Side-chain substitutions in a nanobody against a bacterial DJ-1/PfpI domain

The target is a bacterial DJ-1/PfpI domain-containing protein.

Target sequence: MDPGVARLVREVHRAGKPIAAVCIAPAVLARVLGDAGVHLTIGTDAKTAAGIEAMGAKHVTCAVREFVVDRERKIVTSPAYMLASRISEAADGIEKTVRTLLELA

Starting nanobody (both chains are numbered sequentially): QVQLVESGGGLVQPGGSLRLSCAASGSSSTLFIMGWYRQAPGEQRESVASMFIGGFPLYADSVKGRFTISRDNAKNTVALQMNSLKPEDTAVYYCHALDFEDFEFIDYWGQGTQVTVSS

Predicted structure:
């Protein structure tokens, strides 16, 4: 993993600012913030979910148009193209994710 | 560690159809992207069609409406239905997979299958 990305994620989180990630990107949050026990999703893929939990994060199974919020840690995630076969499906989940990110800011 | 095996290439007349298939083995996870590239003699390898793990397809402009990509995530297979073939489609077609493992994207390539469109 790029050390600059890891530093950015840690600094933003330490500052109490919210972070959103979609698709496979929540795996990056699991690597950096797994020790904090963050709740997040990459959708439904069991093997990816197991890898996320091995890093200390808590995977929450999530449908294509939905999202997962960890309000305590200010982390918002959605599956996007991990599950979406059409743009409208990804857009629904991403819209909810961005709206919640702005609410937590 | 991931091995990709293509099949279905061959010789066909212009306007004809072929279906390429590719199976991935050696992976314990569903591949992030599977798809097809092609390379004609003296040219660079170019993307033809790709599909994300969720089923969202991408196509090169030159094949839109003629080619259809599909994949079966349970079997880690990808197929390319090629209709209305033109001589310009003549190339070696390579199965491609993009895996995400240990925070790196890893490309895997098949050995290639020849598609020849000739009258």
């Amino acid at each position: 993993m790029d050390p600059g990305v890891a530093r950015l994620v840690r600094e933003v989180h330490r500052a109490g600012k919210p972070i959103a990630a979609v698709c496979i990107a929540p795996a990056v949050l699991a690597r950096v913030l797994g020790d904090a026990g963050v709740h997040l999703t990459i959708g439904t893929d069991a093997k990816t979910a197991a890898g996320i939990e091995a890093m200390g994060a808590k995977h929450v199974t999530c449908a294509v148009r939905e999202f997962v919020v960890d309000r305590e840690r200010k982390i918002v995630t959605s599956p996007a193209y991990m599950l979406a076969s059409r743009i409208s499906e990804a857009a629904d989940g991403i819209e909810k994710t961005v709206r919640t990110l702005l609410e937590l800011a | 560690q991931v091995q990709l095996v293509e099949s279905g290439g061959g010789l066909v007349q212009p306007g004809g159809s072929l279906r390429l298939s590719c199976a991935a083995s050696g992976s314990s996870s569903t591949l992030f992207i599977m798809g097809w590239y092609r390379q004609a003699p003296g040219e660079q390898r170019e993307s033809v069609a790709s599909m994300f793990i969720g089923g969202f397809p991408l196509y090169a402009d030159s094949v839109k409406g003629r080619f259809t990509i599909s994949r079966d995530n349970a079997k880690n297979t990808v197929a390319l239905q090629m209709n209305s073939l033109k001589p310009e489609d003549t190339a070696v077609y390579y199965c491609h997979a993009l895996d995400f493992e240990d925070f790196e994207f890893i490309d895997y390539w098949g050995q290639g299958t020849q598609v020849t469109v000739s009258s």

Every structure and binding outcome described here comes from prediction, and none has been measured.

1. When F52→Y in CDR2 and F103→Q in CDR3 are introduced into the starting nanobody, the first baseline, predicted binding declines. One adds a hydroxyl to a ring, and the other replaces a ring with a polar amide. Neither sequence is placed reliably on the target, so contacts cannot explain the decline.

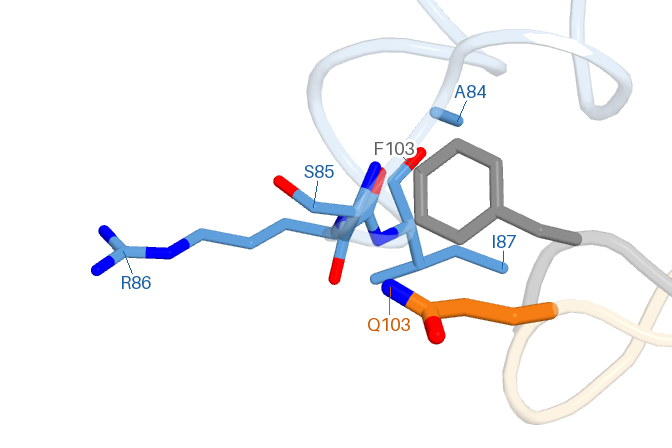
F103→Q near target A84, S85, R86 and I87, with the old binder laid onto the new pose; close-ups show the old side chain in gray, the new in orange and target residues in blue. In every panel, a dashed line is a polar contact in that particular model; the text follows the consensus of the predictions, so the two can differ.

2. The CDR1 substitution S28→Q, together with F56→I in CDR2, weakens predicted binding. The first lengthens a polar side chain, while the second trades a flat ring for a branched aliphatic group. The binder's position remains uncertain, and their effects cannot be separated.

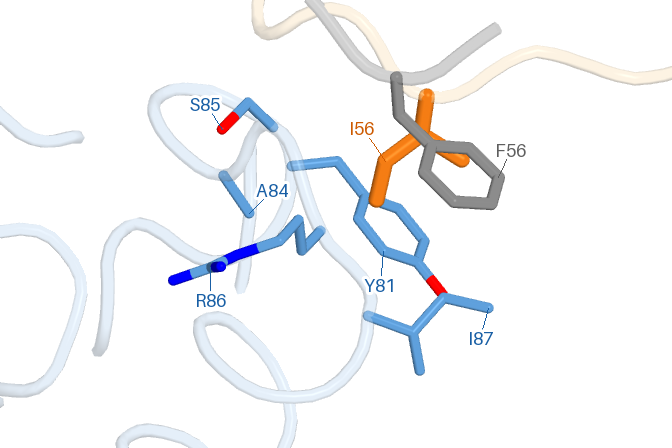
F56→I with target Y81, A84, S85, R86 and I87.

3. Carrying F52→L and F103→Y, the binder is predicted to bind worse than the baseline. Position 52 stays hydrophobic but loses its aromatic ring, and position 103 gains a hydroxyl. No dependable model of the complex shows which change matters.

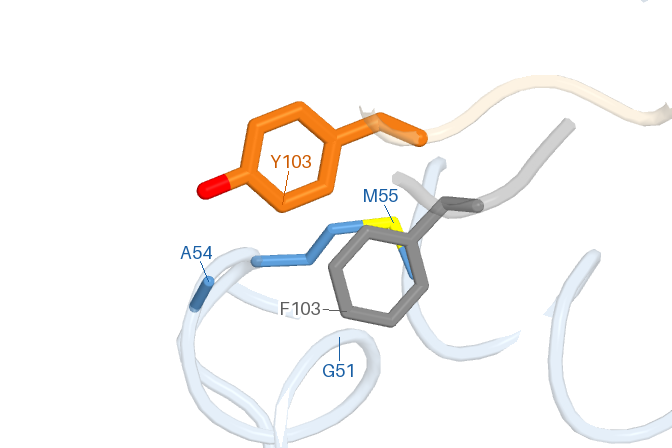
F103→Y near target G51, A54 and M55, with the old binder laid onto the new pose.

4. The F56→W variant is a worse predicted binder than the baseline. Enlarging this CDR2 ring does not settle the nanobody on the target, and the structural cause of the loss is unknown.

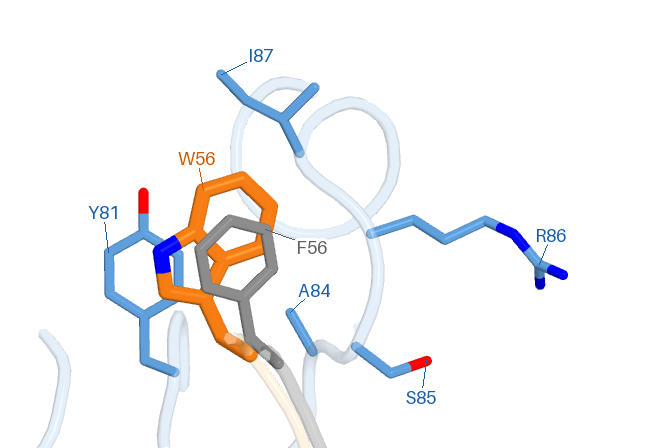
F56→W with target Y81, A84, S85, R86 and I87.

5. Once F52→D is in place, the binder is expected to hold the target more loosely. A short, charged carboxylate is generally costly to bury in place of a phenyl ring, although no trustworthy pose confirms that explanation here.

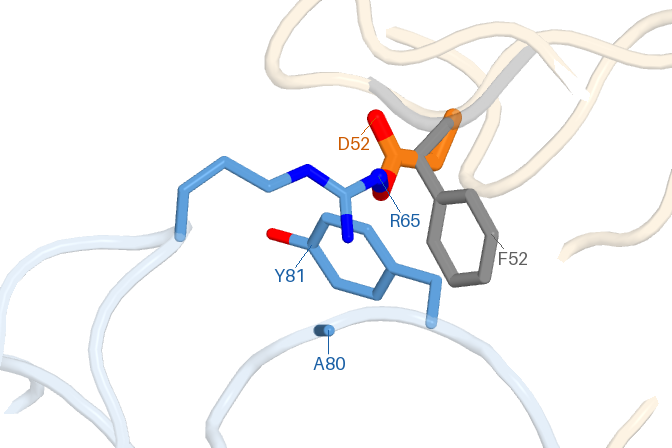
F52→D near target R65, A80 and Y81, with the old binder laid onto the new pose.

6. When G54→R in CDR2 and D102→N in CDR3 are introduced, computed binding falls. Both make the nanobody more positive, and the first also removes a flexible glycine. The binding geometry is still unresolved, so neither can be singled out.

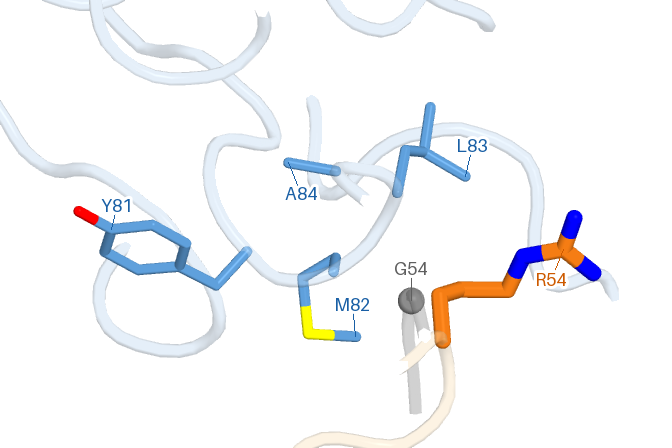
G54→R with target Y81, M82, L83 and A84.

7. The CDR1 substitution L31→F leaves predicted binding about as it is. The new ring finds no consistent partner on the target, which may be why its added hydrophobic surface brings no benefit. The baseline keeps L31.

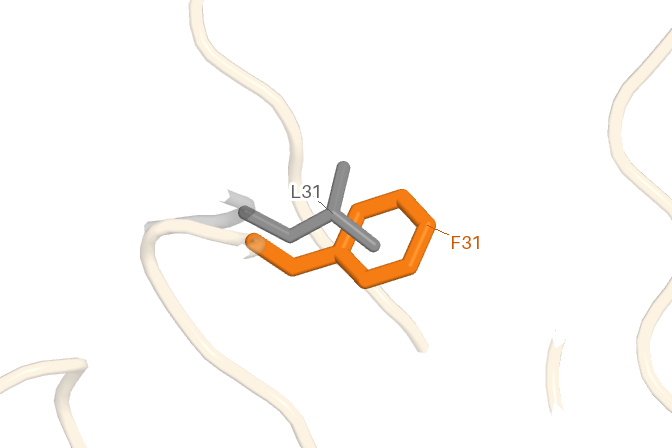
L31→F, with no target residue close enough to be drawn.

8. Carrying F56→R, the binder is modelled as binding worse than the baseline. A flexible cation replaces the CDR2 ring, but the placement is too doubtful to reveal why this hurts. The starting sequence remains the baseline.

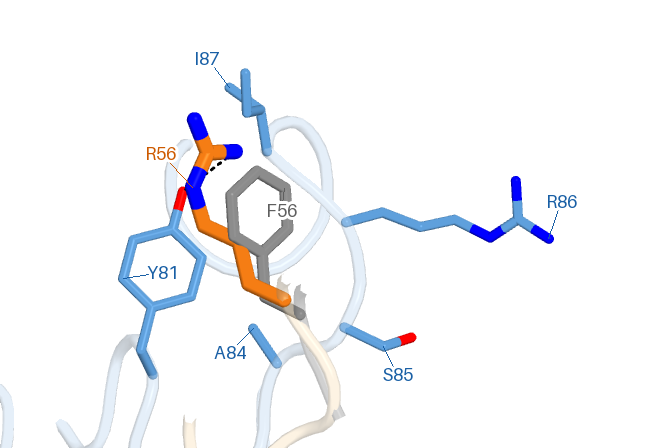
F56→R with target Y81, A84, S85, R86 and I87.

9. The S29→W variant is a far better predicted binder than the baseline. With serine at this CDR1 position the complex is ill defined, whereas the tryptophan rests against target A27, G51 and M55, all in helices. Alanine and glycine leave room for a broad ring, and methionine offers a pliable nonpolar surface, so the indole plausibly anchors the nanobody. This design becomes the baseline.

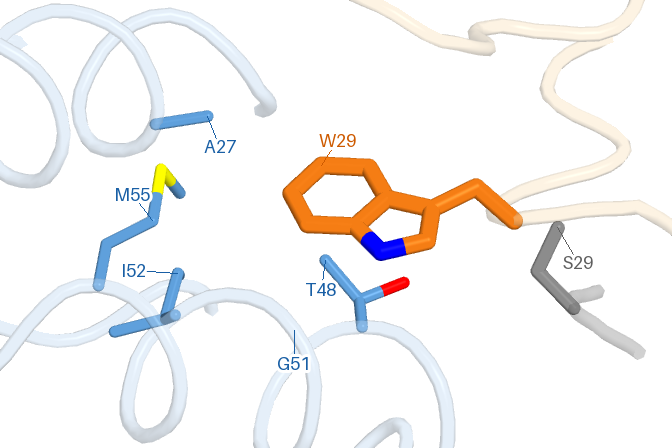
S29→W among target A27, T48, G51, I52 and M55, with the old binder laid onto the new pose.

10. Once F100→N and F103→Q are made in CDR3, the binder is predicted to hold the target far more loosely. In the baseline, F100 lies against target I24 and A27, while F103 meets target M1, A27, R31 and M55. With amides at both positions, the defined pose disappears. This largely nonpolar patch probably needs hydrophobic cover, though the pair does not show which ring matters more.

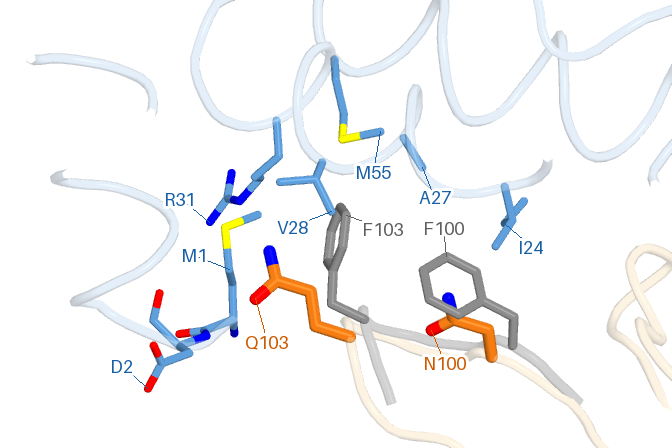
F103→Q and F100→N near target M1, I24, A27, R31 and M55, with the variant laid onto the earlier design's pose.

11. When F32→G in CDR1 and F52→Y in CDR2 are introduced, predicted binding drops steeply. The baseline's F32 covers the sulfur-containing target residues C23 and M82, and its F52 touches target Y81. The variant has no reliable pose. Glycine removes a whole ring and may loosen the loop, but this design alone cannot apportion the loss.

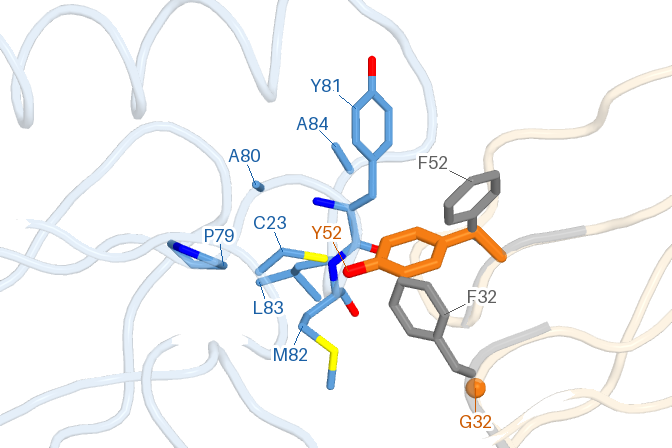
F32→G and F52→Y near target C23, Y81 and M82, with the variant laid onto the earlier design's pose.

12. The CDR3 substitution F100→Y leaves computed binding essentially unchanged. Phenylalanine contacts target I24 and A27, while tyrosine retains only I24. An aromatic ring against the isoleucine appears sufficient, and the hydroxyl brings no evident gain. The baseline keeps F100.

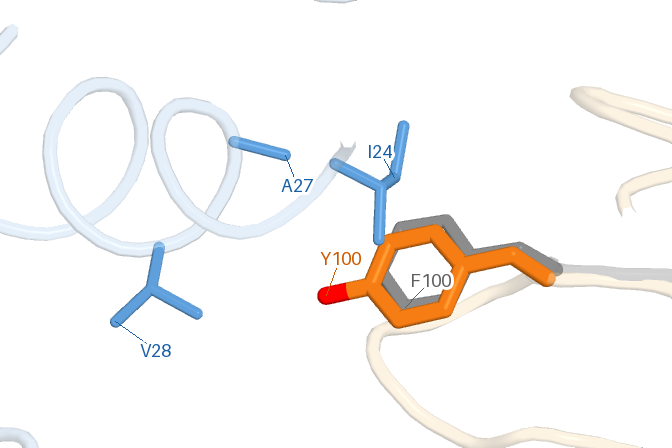
F100→Y with target I24, A27 and V28.

13. Carrying G55→N and F100→N, the binder is predicted to bind far worse than the baseline. Its CDR2 residue G55 only grazes target A84 and S85, and F100 covers target I24 and A27; after the substitutions, the pose is uncertain. F100→N also features in the large loss of design 10, which casts suspicion on it, but asparagine at 55 could also crowd or strain its loop.

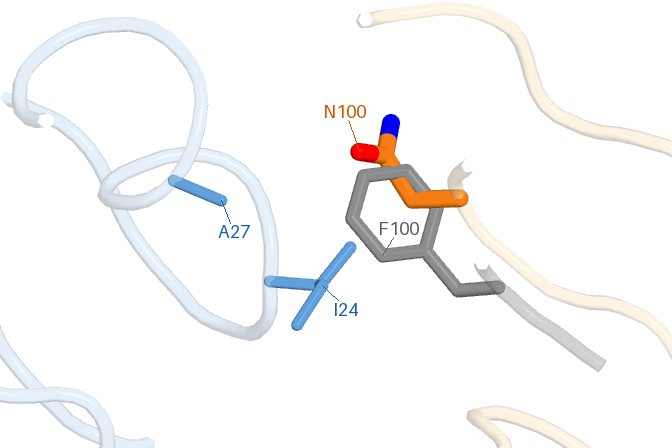
F100→N with target I24 and A27.

14. The W29→H variant is a far worse predicted binder than the baseline. The CDR1 indole's contacts with target A27, G51 and M55 give way to an unsettled complex. Histidine is aromatic but smaller and more polar, so, taken with the original serine, it suggests that this site needs a broad hydrophobic face.

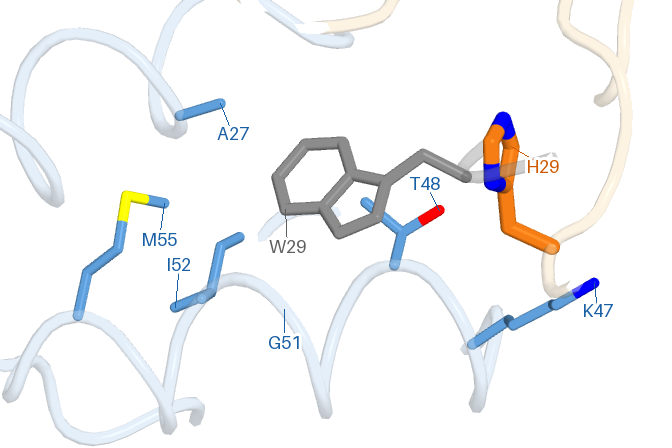
W29→H among target A27, K47, T48, G51, I52 and M55, with the variant laid onto the earlier design's pose.

15. Once F56→A is made, the expected hold on the target is much looser. This CDR2 phenylalanine spans target Y81, S85, R86 and I87, and with only a methyl group left, no clear pose survives. Tryptophan and arginine also fare worse on the starting sequence, so the site seems to favor the shape of a phenyl ring over bulk alone.

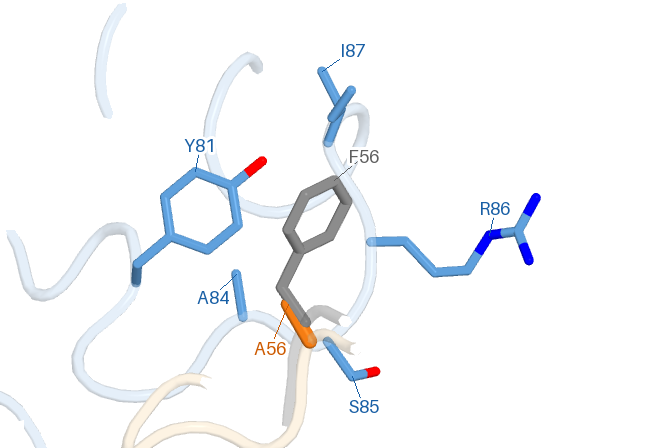
F56→A with target Y81, A84, S85, R86 and I87.

16. When F52→Y is introduced by itself, predicted binding improves. Both rings lie against target Y81, so the contacts do not account for the gain. The result does point to F32→G as the damaging substitution in design 11, which starts from the same baseline. With W29 and Y52, this design becomes the new baseline.

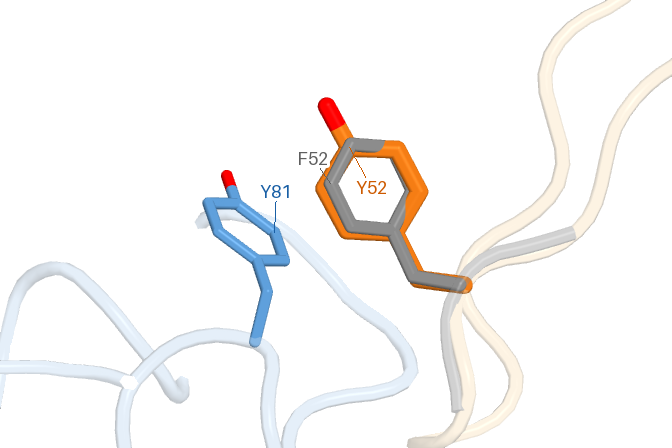
F52→Y with target Y81.

17. The CDR2 substitution Y52→G greatly weakens predicted binding. The ring that meets target Y81 is gone, and the nanobody no longer has a well-defined position. Together with the earlier loss on introducing aspartate, this suggests that an aromatic partner for Y81 helps hold the complex together.

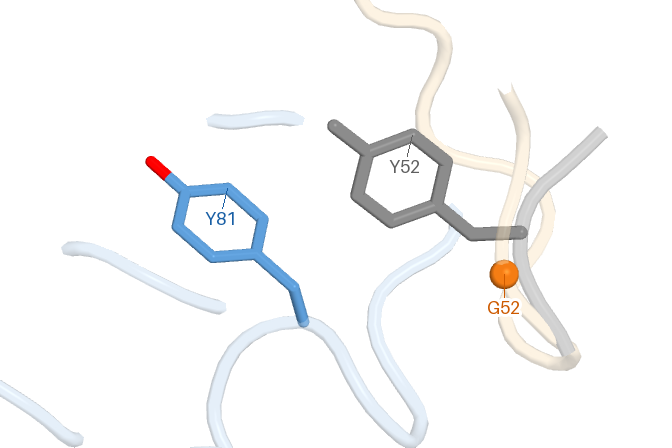
Y52→G with target Y81.

18. Carrying S28→Y in CDR1 and F100→Y in CDR3, the binder is predicted to bind better than the baseline. Residue 28 keeps its backbone hydrogen bond to target K47, and its new ring also leans on that lysine, whose long aliphatic stem suits an aromatic face. Next door, binder W29 gains packing against K47 and a hydrogen bond to its backbone. Y100 again keeps target I24 and gives up A27. Since F100→Y is neutral in design 12, S28→Y is the likelier source of the gain, though it is never tested alone. Both are carried forward.

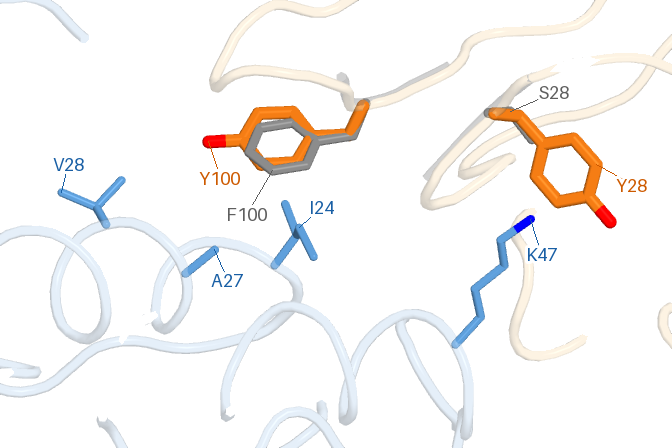
F100→Y and S28→Y with target I24, A27, V28 and K47.

Design 18 is the best overall, combining S28→Y, S29→W, F52→Y and F100→Y. It is predicted to bind far better than the starting nanobody, with moderate confidence in the modelled interface.

Final nanobody: QVQLVESGGGLVQPGGSLRLSCAASGSYWTLFIMGWYRQAPGEQRESVASMYIGGFPLYADSVKGRFTISRDNAKNTVALQMNSLKPEDTAVYYCHALDYEDFEFIDYWGQGTQVTVSS

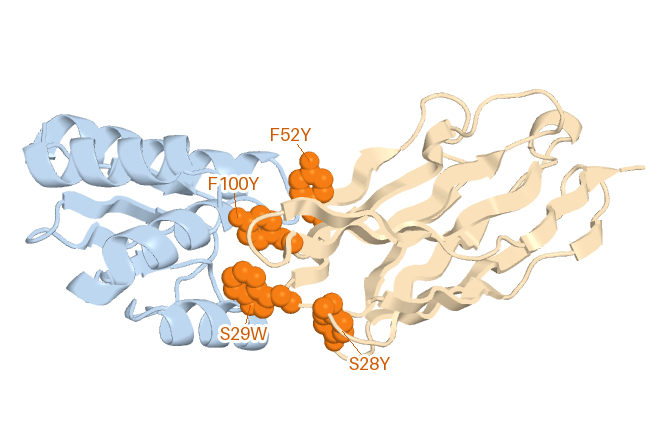
The final complex, with the target in pale blue, the binder in pale orange and the side chains that differ from the start as orange spheres.

For this target, the predictions favor aromatic side chains across two neighboring surfaces. On the helices, the clearest preference is for tryptophan at binder position 29, covering target A27, K47, T48, G51 and M55. Binder Y28 adds packing against target K47, and phenylalanine or tyrosine at 100 covers target I24. Binder F103 lies across target M1, A27, V28, R31 and M55, although its contribution is never isolated.

Around the target loop containing Y81, the predictions favor tyrosine at binder position 52, phenylalanine at 56 reaching to target I87, and phenylalanine at 32 against target C23 and M82. In the final model, binder T30 and I53 also touch target M82, with T30 hydrogen-bonding to target T48 and I53 meeting target D45. The backbone of binder G54 hydrogen-bonds to that of target Y81.

The predictions disfavor shrinking the rings at binder positions 29, 52 and 56, and probably 32, or replacing both CDR3 rings at 100 and 103 with amides. Extra aromatic surface is expected to help only where it has a partner, since phenylalanine at 31 finds none and gains nothing.